# Mutating a minibinder against the minor tail protein

The target is the minor tail protein.

Target sequence: MSYTVDDITNLATTFVAPGIAWEGLYNLLQMGASVGLPGIGIATLVEAHTPEKEEGARMPQAYFVFEVRSFSGVRHFKHCGYVTSYDGIHWGGDTFEVKAAPVQKNDWRSI

Starting binder: MKKKKVLEGYIHIRFANVDKEKIEKAKDFIKFLFDDMSKHNKDKGYEVSMEIDQYKDGDGWVLDVDIKLYKLEEEQ

This is the structural model for those sequences.
């Protein structure tokens, strides 16, 4: 009835070589697509963190967060990767379910 | 010996409210992805097909893409 992170991962690697599966999904979503995942739901991009590699820096971590709308509700997933010098982003990291957590910042205003 | 296609999977991709320039870039990427899907799956005994429908909706454009994966099986 409900789906798991593994169901998403398995579907992502069904159509394409493993190295392209997550790159393909990321590029579609960041271009504004909605992607229908059969048996799961409709994926859309929530946010992405794709830092540029800086001189002397280690390979920075990258990620994107997508939501999946299904009959059972909306769930969010984060997929991770690494910024490389030559290939842009290598999306070979892990995928896991996430949820937004509020961050409270003080905005000091005059009275 | 005749083979039939068995639908093994599908994916639907939709771009909505995009301008003409962005939709052309999307089509270029989708064609690249389809070519890669076809190459990857040919060695596994699968066939990949793609249908693209592009139309104007208000001031923007819609691109609907269906990609289907078929396994080729011998009829019994």
């Amino acid at each position: 009835m409900s789906y798991t992170v593994d169901d998403i991962t398995n579907l992502a690697t069904t159509f394409v070589a493993p190295g392209i599966a997550w790159e393909g999904l990321y590029n579609l979503l960041q271009m504004g697509a909605s992607v229908g995942l059969p048996g799961i739901g409709i994926a859309t991009l929530v946010e992405a963190h794709t830092p540029e590699k800086e001189e002397g820096a280690r390979m920075p971590q990258a990620y994107f967060v997508f939501e999946v709308r299904s009959f059972s509700g909306v769930r969010h997933f984060k997929h991770c990767g690494y910024v490389t010098s030559y290939d842009g982003i290598h999306w070979g990291g892990d995928t896991f379910e996430v949820k937004a957590a509020p961050v409270q910042k003080n905005d000091w205003r005059s009275i | 010996m005749k083979k039939k296609k068995v639908l093994e999977g599908y994916i639907h991709i939709r771009f909505a409210n995009v301008d003409k320039e962005k939709i052309e870039k999307a089509k270029d990427f989708i064609k690249f992805l389809f070519d890669d899907m076809s190459k990857h799956n040919k060695d596994k005994g699968y066939e990949v097909s793609m249908e693209i429908d592009q139309y104007k909706d208000g001031d923007g454009w819609v691109l609907d893409v269906d990609i289907k994966l078929y396994k080729l099986e011998e009829e019994q």

All structures and binding outcomes described here are computed rather than measured.

## F32K

The binder's F32 lies in helix 1 and makes no lasting contact with the target. Replacing it with lysine is predicted to be helpful, and this mutant becomes the running best. K32 does not engage the target either, so contacts do not explain the gain. A charged side chain may simply suit a position outside the interface better.

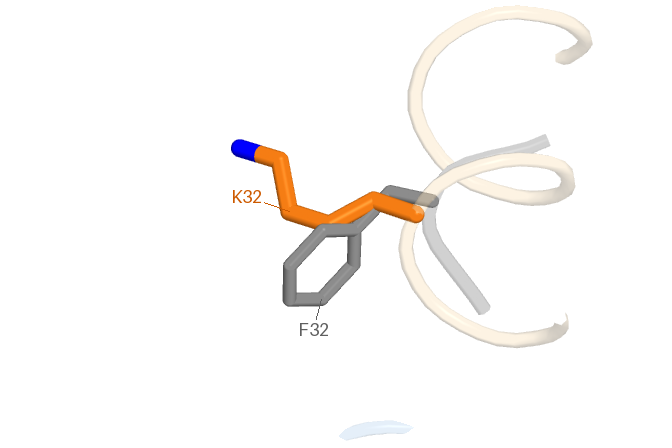
F32K, with the old side chain in gray and the new in orange; target residues, blue in the close-ups, are too distant to appear here. These views use one predicted model apiece and draw its polar contacts as dashes; a bond that most other predictions lack is treated as absent in the text.

## I11Y

I11, in the binder's strand 1, rests against target F15. The tyrosine mutant comes out far behind in the prediction and is dropped. Y11 touches target F15 and P38, while the binder's Y10 loses its own contact with P38. The larger ring probably crowds this spot and displaces its neighbor.

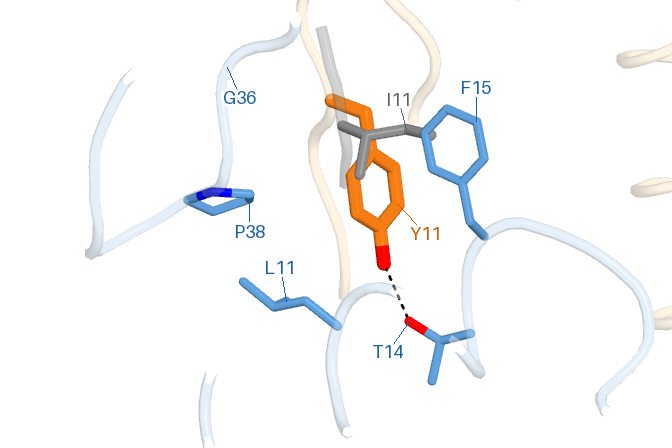
I11Y with target L11, T14, F15, G36 and P38.

## D36T+N41R

In the binder's helix 1, D36 grazes target V16 and I20, and N41 hydrogen-bonds to the backbone of target F15. Together the mutations are predicted to be harmless, and the running best stands. T36 settles against target I20, and R41 bonds to the backbone of target T14 as well as F15. These added contacts bring no evident net benefit.

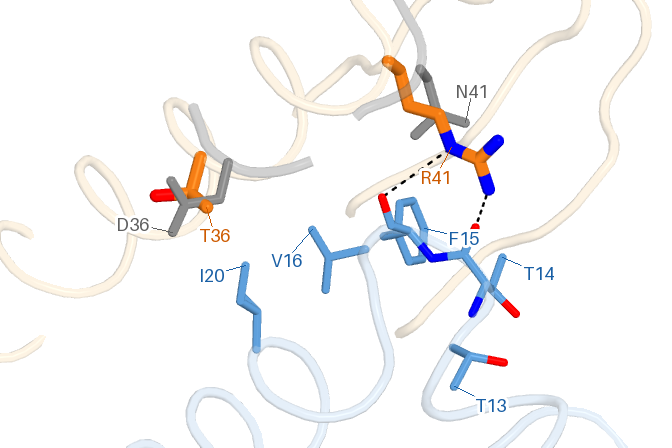
D36T+N41R with target T14, F15, V16 and I20.

## N41K

Here the binder's N41, with its bond to the target F15 backbone, changes alone. Lysine leaves predicted binding about the same and is not kept. K41 bonds to the backbone of target T14 and lies against target F15, which binder V48 now also touches. One hydrogen-bond donor seems able to stand in for another.

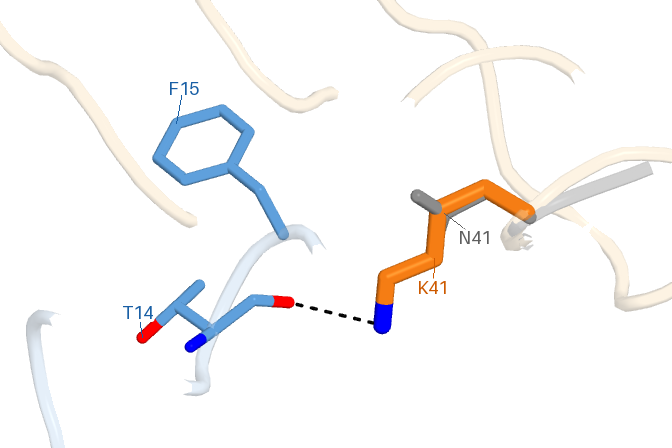
N41K beside target T14 and F15.

## G9R+F29L

The binder's G9, in strand 1, only brushes target F15, whereas F29, in helix 1, covers target G24, N27, L28 and M31. The double mutant comes out level in the prediction, so neither mutation is carried forward. R9 reaches target T14 and F15, and L29 keeps the ring's partners except G24. A gain might offset a loss, or both changes might be neutral.

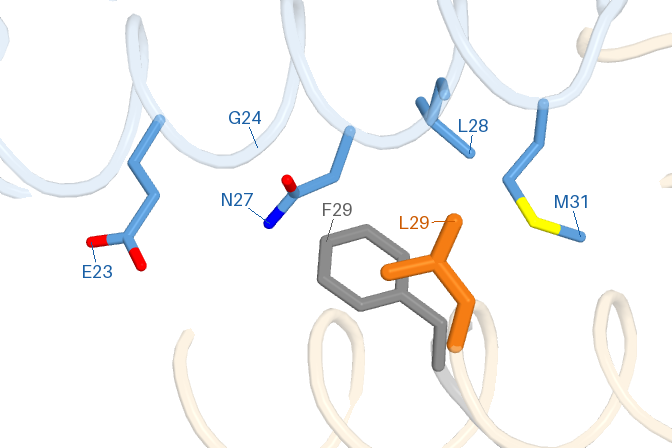
F29L with target G24, N27, L28 and M31.

## F15I

The binder's own F15, in strand 1, sits against target L28, M31, G32 and A33. Isoleucine is predicted to be harmless but does not displace the running best. I15 retains only target A33, while binder L33 picks up target G24. The full spread of the ring's contacts appears dispensable when the replacement is hydrophobic.

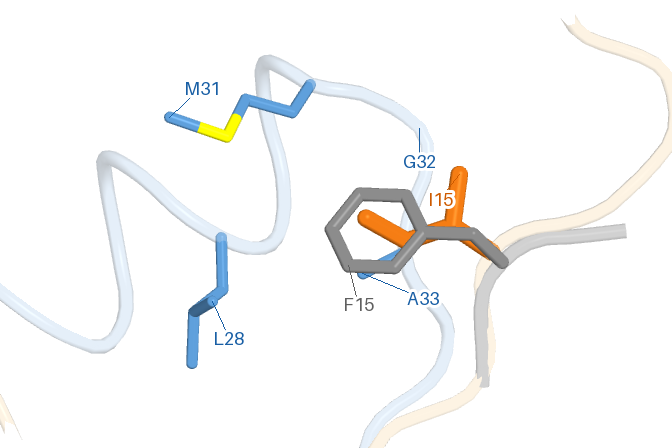
F15I with target L28, M31, G32 and A33.

## F15K

The same binder ring, facing target L28, M31, G32 and A33, now becomes lysine. This is predicted to weaken binding greatly, and phenylalanine stays. K15 touches target M31 and A33 and hydrogen-bonds to the M31 backbone. Since isoleucine is tolerated with less contact, the likely cost is placing a charge on a nonpolar patch, which the new bond cannot repay.

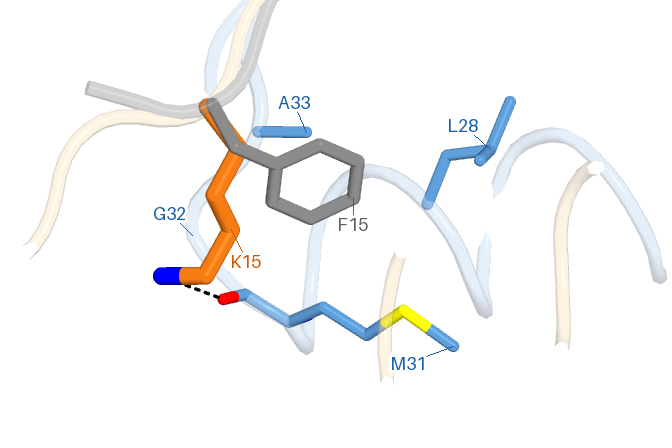
F15K with target L28, M31, G32 and A33.

## K25L

K25, in the binder's helix 1, makes only glancing contact with target M31. The prediction is essentially unmoved by leucine, and the mutation is set aside. L25 finds no consistent partner on the target, so its hydrophobic surface presumably goes unused.

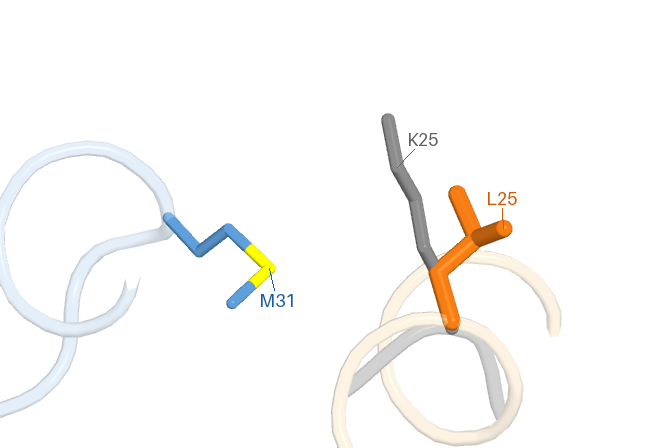
K25L near target M31.

## H12T+F29I

The binder's H12, in strand 1, pairs backbone to backbone with target G36, and its F29 lies across target G24, N27, L28 and M31. This mutant comes out ahead in the prediction and becomes the running best, with F32K retained.

T12 keeps the strand pairing and adds a hydrogen bond to the G36 backbone. I29 touches only target M31 in this model, and binder L33 gains target G24. Threonine favors strands and holds a hydroxyl close to the main chain, which may secure the pairing. Neither mutation is tested alone, however, so the credit belongs to the pair.

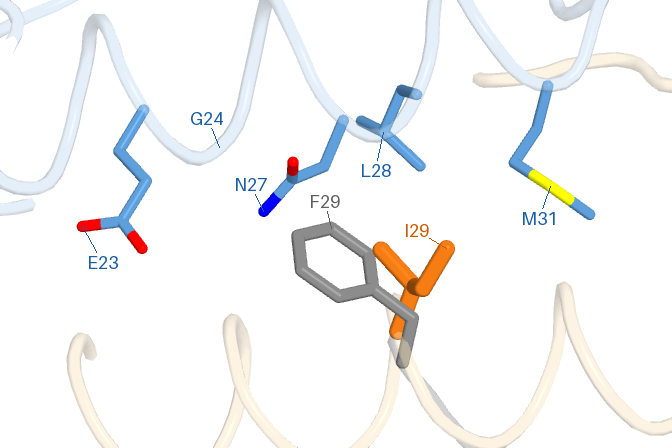
F29I with target G24, N27, L28 and M31.

## M37A

M37, in the binder's helix 1, leans on target F15. Trimming it to alanine is predicted to be harmless, though the running best keeps methionine. A37 still touches target F15, and binder L69 gains target T14. The long side chain therefore seems unnecessary.

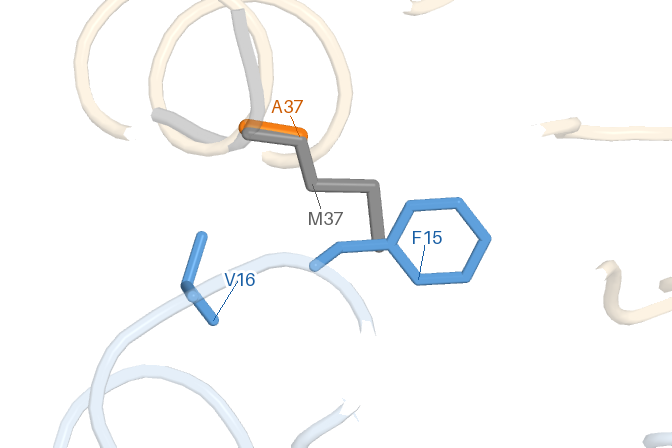
M37A with target F15 and V16.

## K68Y

The binder's K68, in strand 3, scarcely reaches target F15. Tyrosine makes no appreciable difference to predicted binding and is not adopted. Y68 is just as marginal, which suggests that this position is poorly placed to present a side chain to the target.

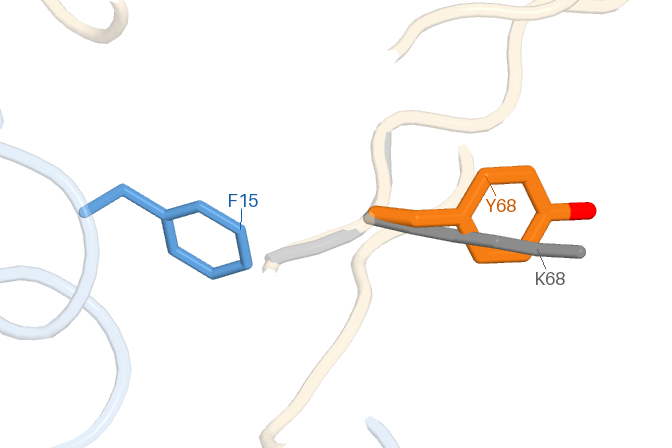
K68Y near target F15.

## N41R

The binder's N41, still bonded to the target F15 backbone, becomes arginine, this time without D36T. The mutant ties with the running best in the prediction, and asparagine remains. R41 bonds to the backbone of target T14 instead. Binder M37 gains target V16, and binder H40 and V48 gain target F15. As with lysine, this target loop appears to accept a different donor without rewarding it.

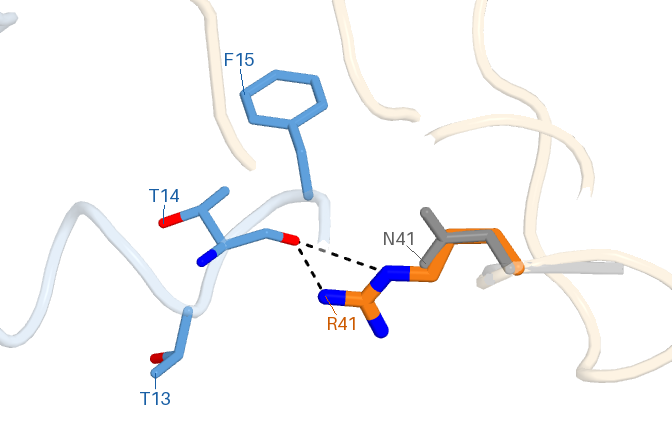
N41R with target T13, T14 and F15.

## G9Q

Lacking a side chain, G9 in the binder's strand 1 hardly meets target F15. Glutamine is predicted to strengthen binding and joins the running best. Q9 lies against target L11, T14 and F15, and binder M37 gains target V16.

The side chain probably fills space that glycine leaves empty, and it may also steady the strand. Arginine here gave no net gain, but it is charged, did not engage target L11 and came together with F29L.

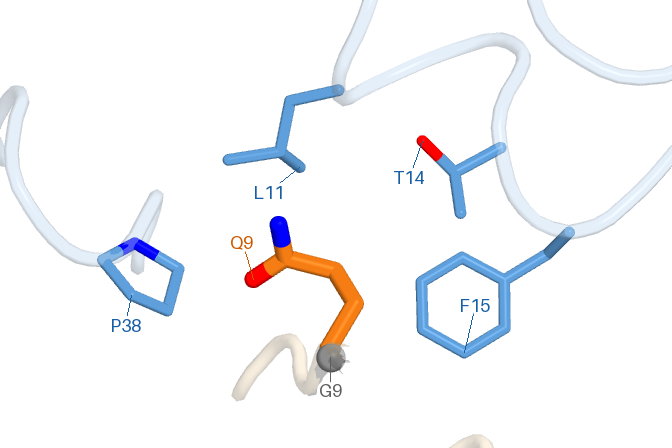
G9Q with target L11, T14, F15 and P38.

## L33R

L33, in the binder's helix 1, rests on G24 in a target helix. Arginine is predicted to be harmful and is discarded. R33 touches target G24 and L28 and bonds to the backbone of target A21, while binder I30 loses target L28. Bringing a charge between the helices likely costs more than the hydrogen bond returns.

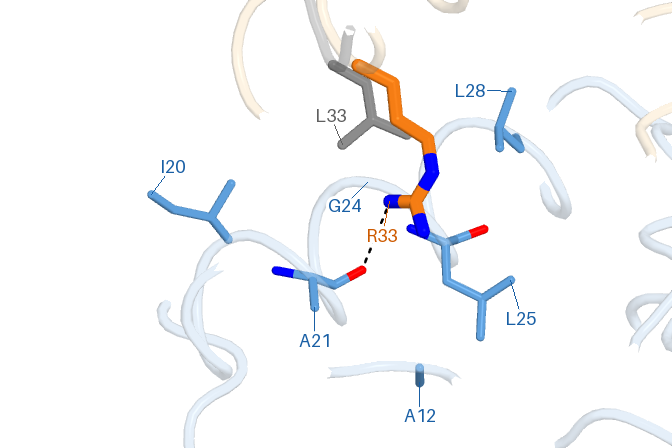
L33R with target I20, A21, G24, L25 and L28.

## R14E

The binder's R14, in strand 1, shares a main-chain hydrogen bond with target S34. Reversing its charge is neutral in the prediction, and the running best is unchanged. E14 makes the same bond, consistent with a position that works through its backbone.

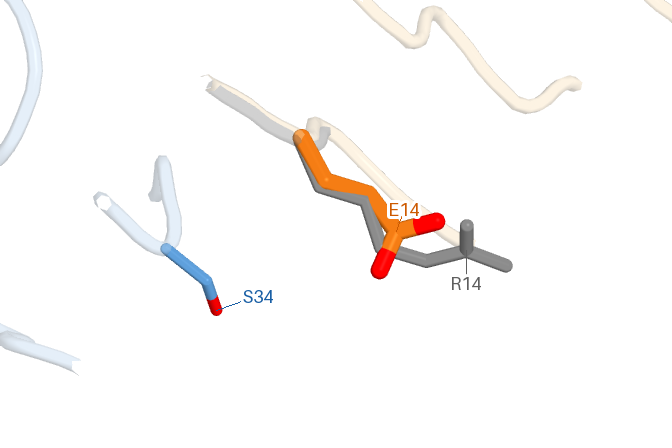
R14E beside target S34.

## L69V

L69, in the binder's strand 3, presses against target F15. The valine mutant comes out behind in the prediction, so leucine stays. V69 still meets target F15, but binder Q9, I30 and L33 lose their contacts with target T14, L28 and G24, respectively. The shorter side chain may change how the binder sits, loosening even distant parts of the interface.

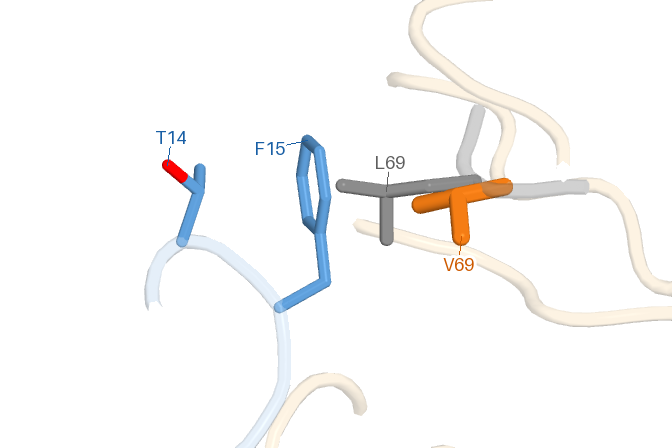
L69V with target T14 and F15.

## L33F

The binder's L33, set against target G24, now becomes phenylalanine. The mutation is predicted to be harmless and is not carried forward. F33 spreads over target A21, G24 and L28, while binder I30 loses target L28 and binder M37 loses target V16. The ring seems to trade contacts with its neighbors. Its acceptance also suggests that arginine's difficulty here is charge more than bulk.

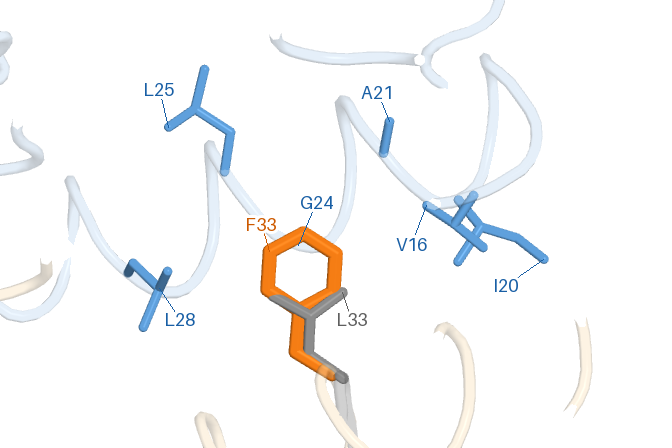
L33F with target V16, A21, G24 and L28.

## The final design: G9Q+H12T+F29I+F32K

The best design overall comes out far ahead of the starting binder in the prediction, and its interface is modelled with confidence.

Final sequence: MKKKKVLEQYITIRFANVDKEKIEKAKDIIKKLFDDMSKHNKDKGYEVSMEIDQYKDGDGWVLDVDIKLYKLEEEQ

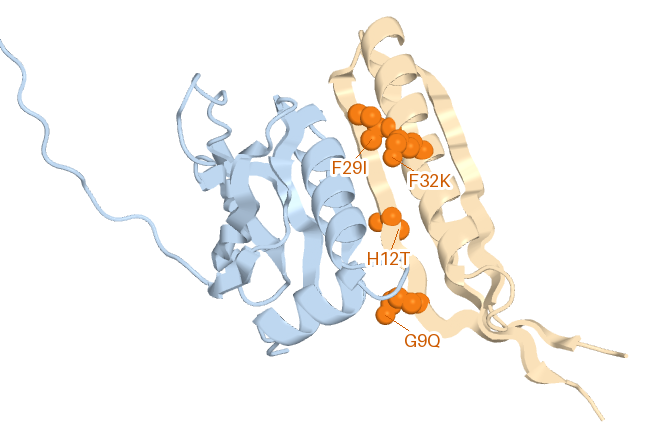
The final complex, with the target in pale blue, the binder in pale orange and the side chains of G9Q+H12T+F29I+F32K as orange spheres.

## What this target wants from a binder

The predictions favor a binder strand that pairs with target G36 and S34 through the backbone at positions 12 and 14. Position 14 accepts either charge. Threonine at 12 adds a side-chain hydrogen bond and is favored in combination with isoleucine at 29.

Around target F15, they favor a close fit from binder positions 9, 11 and 69: glutamine over glycine at 9, isoleucine over the bulkier tyrosine at 11, and leucine over the shorter valine at 69. Nearby binder positions are more forgiving, with methionine or alanine serving at 37, and asparagine, lysine or arginine bonding to the target backbone from 41.

Along the largely nonpolar surface from target G24 to A33, they favor hydrophobic side chains on the binder: phenylalanine or isoleucine at 15 and leucine or phenylalanine at 33, alongside I29 and I30. Positive charge at 15 or 33 is best avoided, even when it offers a hydrogen bond. Hydrophobic replacements at the binder's fringe positions 25 and 68 bring no predicted gain, and at position 32, outside the interface, lysine is favored over phenylalanine.